User: The target is a DUF1905 domain-containing protein from Micrococcales.

Target sequence: MEALEHTFSTVLVGDMGPHRWTCAIVEGSPEILGTGKAVRVRADIDGVITLTSLLPYRGRHMLPVKQAILNEIGKTAGDTVRVTIIGA

Starting nanobody binder, numbered sequentially: QVQLVESGGGLVQPGGSLRLSCAASGFTFSSYSMNWVRQPPGKGLEWVSGIDDDSEIIVYADSVEGRFTIIRDNDKKMVYLQMTSLKTEDTAVYYCAKDLYENALPGPDGFKHEGQGTQVTVSS

Backbone model:
Amino acid sequence: MEALEHTFSTVLVGDMGPHRWTCAIVEGSPEILGTGKAVRVRADIDGVITLTSLLPYRGRHMLPVKQAILNEIGKTAGDTVRVTIIGA
Amino acid sequence: QVQLVESGGGLVQPGGSLRLSCAASGFTFSSYSMNWVRQPPGKGLEWVSGIDDDSEIIVYADSVEGRFTIIRDNDKKMVYLQMTSLKTEDTAVYYCAKDLYENALPGPDGFKHEGQGTQVTVSS
């Protein structure tokens, strides 16, 4: 976990969860993370670094992206982002 | 200097409700995610819920989702946990906890509790 570094591109998905977040879905994440539970990570989202949690979602994990980050990178649901997950 | 003072616990029957409060001081409250954690009798700490600095990102442990609601009031420097449909398994000392890092989103670790906690006992 501590040495984890995983980079991927994905399409942001809107209306996620009870608060209708915009999220990046982390495909194959239980195998990559070694768990299906929530995990605290550092994420680089199109160059914006944030400390966040990957949250369990339908056998994978979702990474919620705050509106301030979406505004900074100029993107919204339906856009592609590059994400790097780094173990905390 | 960081102070977190929990209150609102008590004895309730299964199915009951309680609202826990946490008064914070000694740090820039509006810059930190806040969490509720609990310690059941004879067990270690269990993360319950977290809320980011502007209430945009709110997360819950699976065991409480749909039953508990975390709320913060940055003007009053307060965090609340509204608990409903309480179960005997919810019996624990509840603590609020400040995230260790400014501007971090909440999650199941990376926080510290400072207060005495407040006892919630759910029993017939």

Expert: All structures and binding outcomes here are computed predictions, with no measurements behind them.

User: What happens to binding if we go with Pro108Ala and Gly110Ala in the binder?

Expert: Predicted binding gets weaker, so the starting design remains the parent. There, Pro108 rests on target Ala38 and Gly110 grazes target Arg40. The candidate cannot be placed reliably, and neither replacement can be singled out.

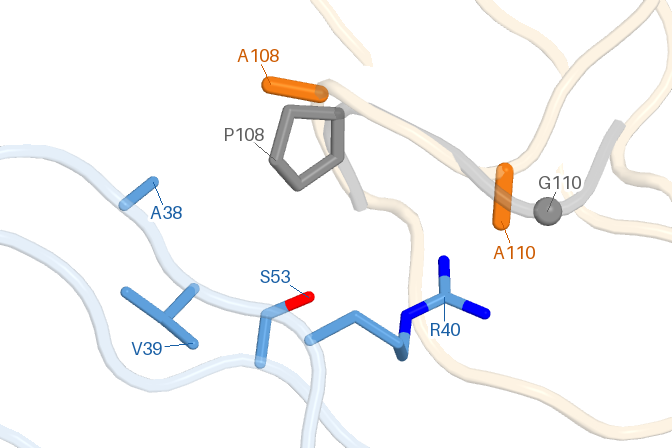
Pro108Ala and Gly110Ala, with old side chains gray, new ones orange, and target Ala38, Val39, Arg40 and Ser53 blue. Only one of the repeated predictions is pictured each time, with dashes for its possible hydrogen bonds; the description keeps to bonds found in a majority of the models.

User: Is the candidate with Gly107Phe and Asp109Gly worse at binding than the parent?

Expert: No, it is predicted to be far better and becomes the parent. Gly107 hardly reaches the target, whereas Phe107 lies against target Ala38, Val39 and Arg40. Gly109 gives up aspartate's packing and backbone hydrogen bond with target Arg40. The ring's broad contact may outweigh that loss, though neither replacement is isolated.

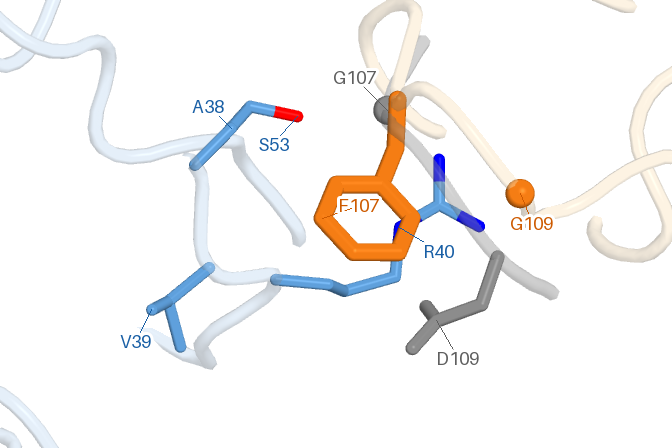
Gly107Phe and Asp109Gly beside target Ala38, Val39, Arg40 and Ser53.

User: Consider Glu56Gln with Leu105Gly. Does the pair raise, lower, or preserve binding?

Expert: It sharply lowers predicted binding, leaving no dependable pose. The parent's Glu56 hydrogen-bonds to target Trp21 and Gln67, while Leu105 bonds through its backbone to target Arg40 and Leu51 and packs against target Thr52 and Lys66. Glycine would remove that packing, but either replacement could be responsible.

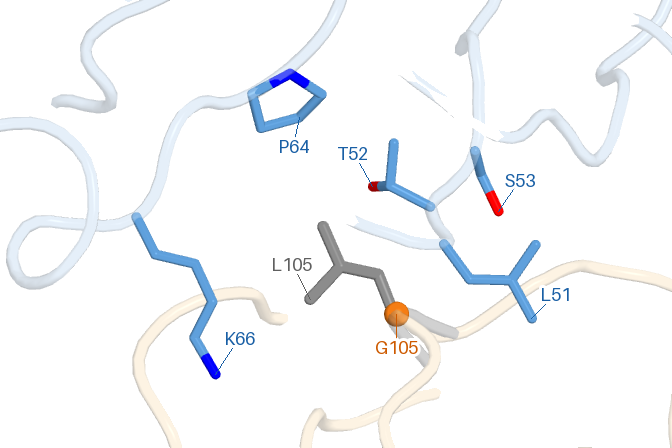
Leu105Gly near target Leu51, Thr52 and Lys66.

User: What is your verdict on Glu56Gln, Tyr101Phe, Ala104Val and Leu105Phe: help, hindrance, or neither?

Expert: A large predicted hindrance. The parent's Tyr101 and Ala104 both touch target Leu51. Extra bulk at binder positions 104 and 105 might crowd this stretch, but with four changes and no trustworthy placement, that is speculation.

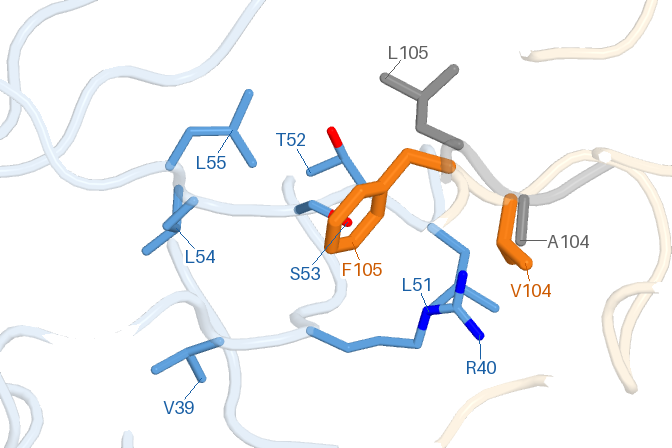
Leu105Phe and Ala104Val laid onto the parent's pose, near target Arg40, Leu51 and Thr52.

User: What happens to binding with Phe111Val?

Expert: It is predicted to improve, and Val111 is carried forward. Neither side chain contacts the target steadily. Elsewhere, binder Tyr101 gains contact with target Arg40, and binder Pro108 with target Leu55, suggesting that the loop settles differently.

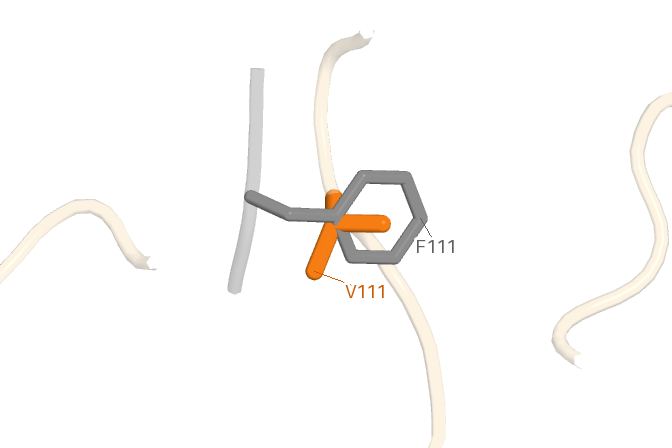
Phe111Val, with no target residue close enough to draw.

User: Does the candidate with Asp52Glu and Phe107His bind worse than the parent?

Expert: Yes, far worse in the prediction, with no clear binding arrangement. Lengthening binder Asp52 could disturb its salt bridge to target Lys66, while the more polar histidine may suit target Ala38 and Val39 less than phenylalanine does. Their effects cannot be separated.

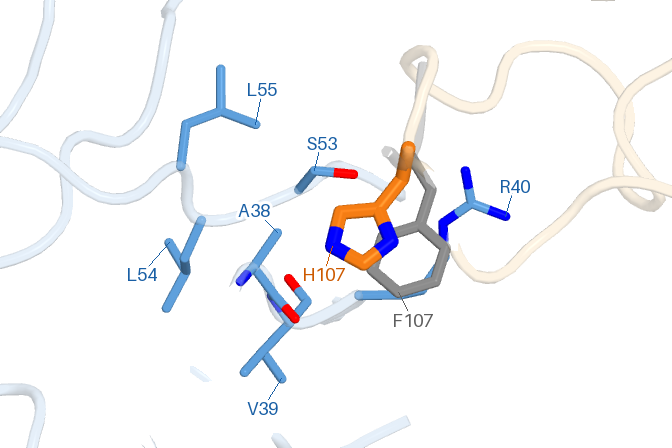
Phe107His laid onto the parent's pose, near target Ala38, Val39 and Arg40.

User: Consider Ala104Gly. Does it raise, lower, or preserve binding?

Expert: It greatly lowers expected binding. Alanine's methyl group sits against target Leu51, whereas glycine only brushes target Leu51 and Arg40. Lost hydrophobic contact and a looser backbone are both plausible causes.

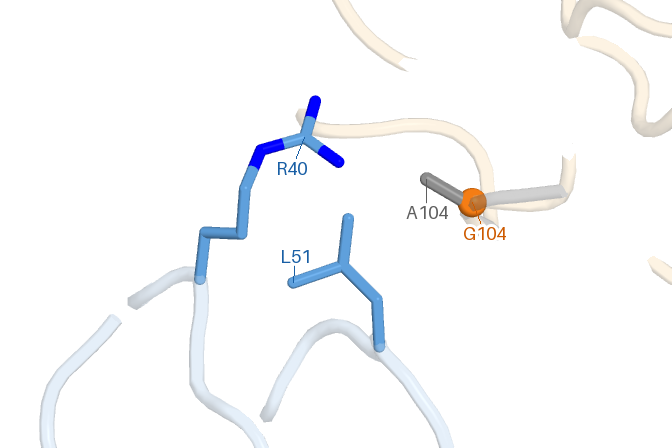
Ala104Gly beside target Arg40 and Leu51.

User: Is Leu105Gln a help, a hindrance, or neither?

Expert: A predicted help, giving a new parent. Glutamine keeps leucine's backbone bonds and packing while adding hydrogen bonds to target Thr50 and Thr52. Its amide seems to suit those threonines enough to offset two lost contacts: binder Ile57 with target Pro64, and binder Val59 with target Trp21.

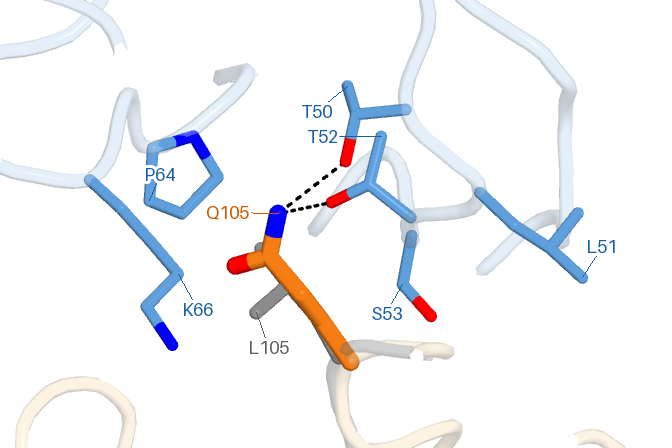
Leu105Gln with target Thr50, Leu51, Thr52 and Lys66.

User: What happens to binding if we choose Asp54Lys?

Expert: Modelled binding gets much weaker. Aspartate forms a salt bridge with target Lys66, whereas lysine brings a like charge and finds no steady partner. Binder Gln105 also loses its bond to target Thr50, and binder Pro108 its contact with target Leu55.

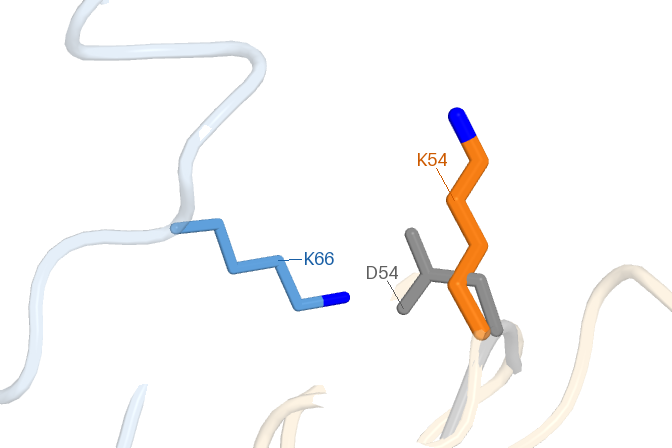
Asp54Lys beside target Lys66.

User: Is the Asp54Pro candidate worse at binding than the parent?

Expert: Yes, it is predicted to be far worse. Proline scarcely touches target Lys66, and binder Asp53 trades its own salt bridge with that lysine for a backbone hydrogen bond. The bond to target Thr50 disappears again. Together, the two replacements of Asp54 suggest its negative charge matters.

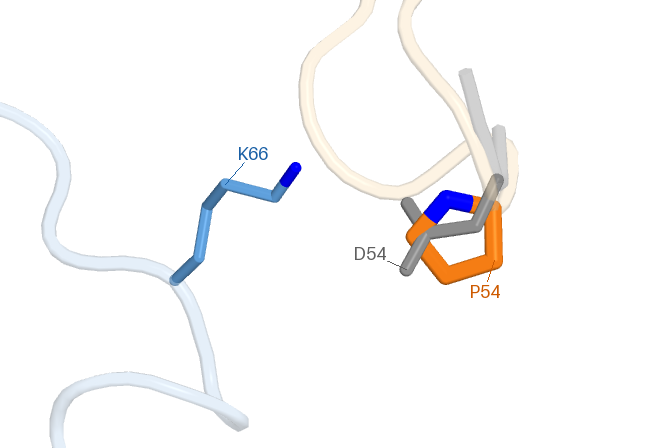
Asp54Pro beside target Lys66.

User: Consider Leu100Arg, Gln105Asp, Pro108Phe and Gly110Asp. Do they raise, lower, or preserve binding?

Expert: They lower predicted binding substantially. Asp105 bonds to target Thr52 but misses Thr50, and Phe108 loses proline's contacts with target Ala38 and Leu55. Binder Tyr101 also leaves target Arg40. Positions 100 and 110 make no steady contact either way, and no single cause is established.

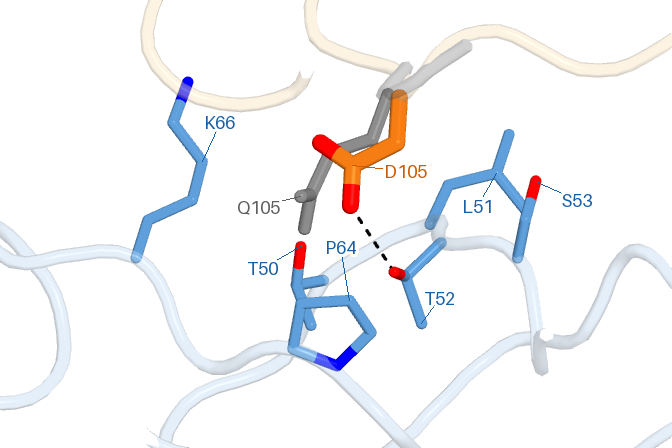
Gln105Asp with target Thr50, Leu51, Thr52 and Lys66.

User: Would you call Pro108Met a help, a hindrance, or neither?

Expert: A major hindrance to computed binding. Methionine still touches target Ala38 and Leu55, so local contacts do not explain it. Binder Gln105 loses its bond to target Thr50, hinting that proline's rigid ring helps shape the loop.

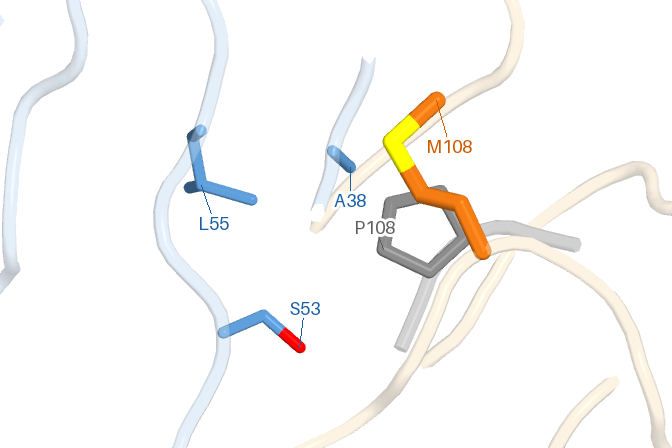
Pro108Met near target Ala38, Ser53 and Leu55.

User: What happens with Ser31Thr, Asn103Gly, Gly110Asp and Lys112Arg?

Expert: Predicted binding improves, and all four are carried forward. Position 103 skims target Leu51 before and after, and the others make no lasting contact. The contacts leave this gain unexplained.

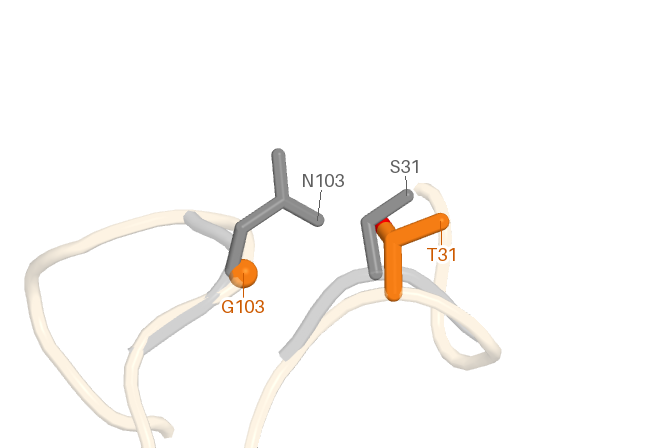
Asn103Gly and Ser31Thr, with no target residue close enough to draw.

User: Does the Tyr101Lys candidate bind worse than the parent?

Expert: Yes, it is expected to bind worse. Tyrosine lies against both Arg40 and Leu51 of the target, while lysine keeps only Leu51. An aromatic ring is probably a better neighbor for arginine than another positive charge.

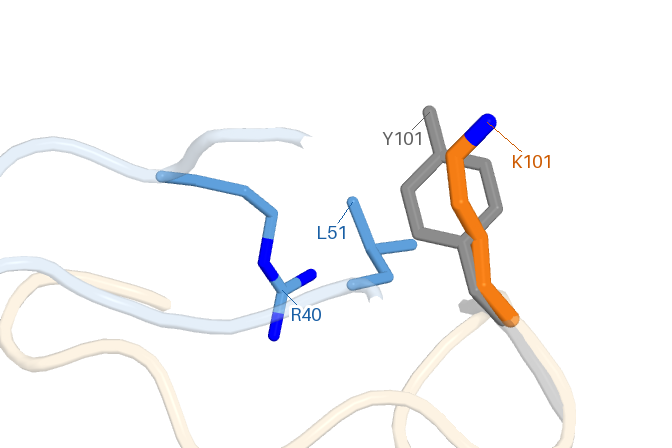
Tyr101Lys beside target Arg40 and Leu51.

User: Consider Gln105Arg. Does it raise, lower, or preserve binding?

Expert: It lowers modelled binding. Arginine keeps the backbone bonds but loses the hydrogen bonds to target Thr50 and Thr52 and puts positive charge near target Lys66. A new salt bridge from binder Glu56 to that lysine apparently cannot compensate.

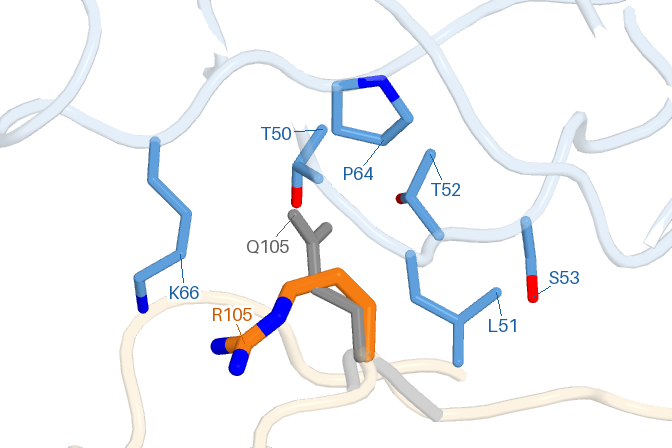
Gln105Arg with target Thr50, Thr52 and Lys66.

User: What is your verdict on Gln105Leu, Phe107Thr, Val111Phe and Arg112Asp: help, hindrance, or neither?

Expert: A predicted hindrance. Leu105 lacks glutamine's bonds to the target threonines, and Thr107 loses target Ala38. Positions 111 and 112 still make no steady contact. There are new hydrogen bonds to target Arg40 and Ser53, and a salt bridge from binder Asp110 to target Arg40, but reversing the favorable replacements at 105 and 111 may cost more.

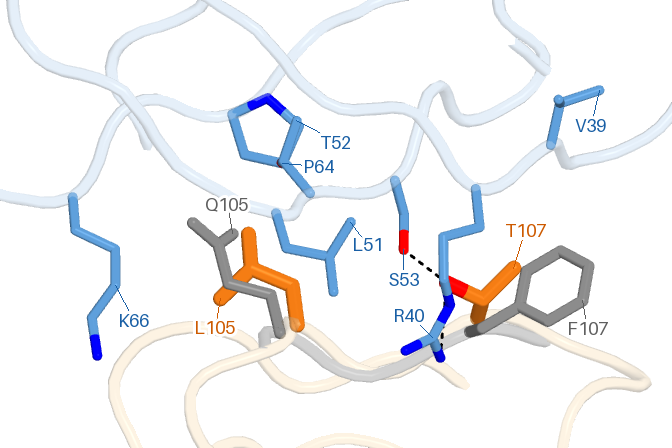
Gln105Leu and Phe107Thr near target Val39, Arg40, Thr52 and Ser53.

User: What happens to binding with Glu56Leu, Ile57Trp, Ile58Ser and Tyr101Glu?

Expert: It is predicted to weaken greatly, and no reliable pose emerges. The parent's residues 56 to 58 cover target His19, Trp21, Lys66 and Gln67, while its Tyr101 meets target Arg40 and Leu51. Both patches change at once, so the cause is unresolved.

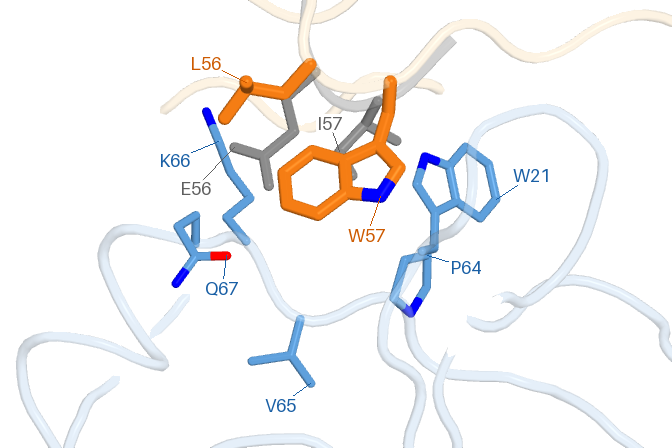
Ile57Trp and Glu56Leu laid onto the parent's pose, near target Trp21, Lys66 and Gln67.

User: Is the Ile57Lys candidate worse at binding than the parent?

Expert: Yes, much worse by prediction. Lysine retains isoleucine's contacts with target Trp21 and Lys66 and adds Pro64, but binder Ile58 and Val59 lose target His19 and Leu55, respectively. Positive charge beside target Lys66 may unsettle this hydrophobic stretch.

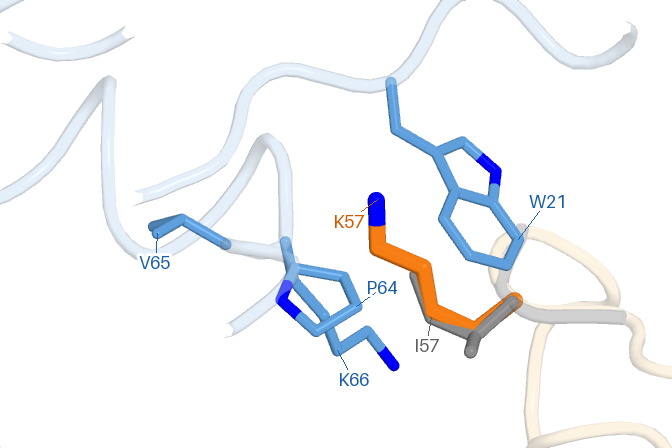
Ile57Lys near target Trp21, Pro64 and Lys66.

User: Which design is best overall, and what does this target want?

Expert: The best carries Ser31Thr, Asn103Gly, Leu105Gln, Gly107Phe, Asp109Gly, Gly110Asp, Phe111Val and Lys112Arg. It is predicted to bind far better than the start, with a confidently modelled interface.

Its sequence: QVQLVESGGGLVQPGGSLRLSCAASGFTFSTYSMNWVRQPPGKGLEWVSGIDDDSEIIVYADSVEGRFTIIRDNDKKMVYLQMTSLKTEDTAVYYCAKDLYEGAQPFPGDVRHEGQGTQVTVSS

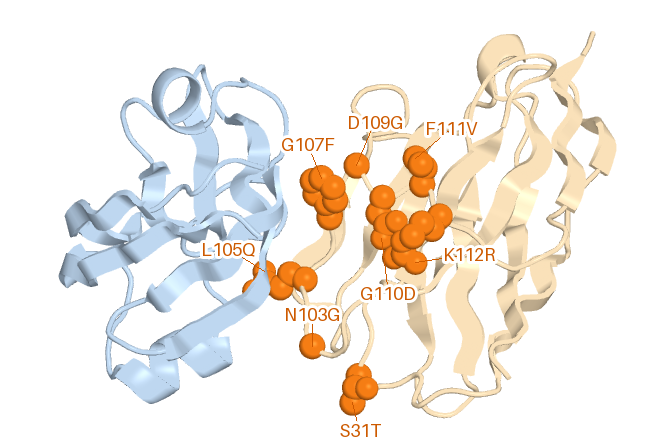
The whole final complex, target pale blue and binder pale orange, with side chains that differ from the start as orange spheres.

The predictions favor acidic partners for two positive target residues: binder Asp52, Asp53 and Asp54 around target Lys66, and binder Asp99 at target Arg40. Binder Glu56 hydrogen-bonds to target Trp21 and Gln67, while hydrophobic Ile57, Ile58 and Val59 cover target Trp21, His19 and Leu55.

In the binder's long loop, they favor aromatic Tyr101 and small Ala104 against target Leu51, and a neutral amide, Gln105, reaching target Thr50 and Thr52. The backbones of Gln105 and Pro106 bond to target Leu51 and Ser53. Phe107, introduced alongside Gly109, spans target Ala38 to Arg40, rigid Pro108 meets target Ala38 and Leu55, and Val111 seems to help indirectly.

They disfavor positive side chains at binder positions 54, 57, 101 and 105, proline at 54, glycine at 104, and giving up the proline at 108.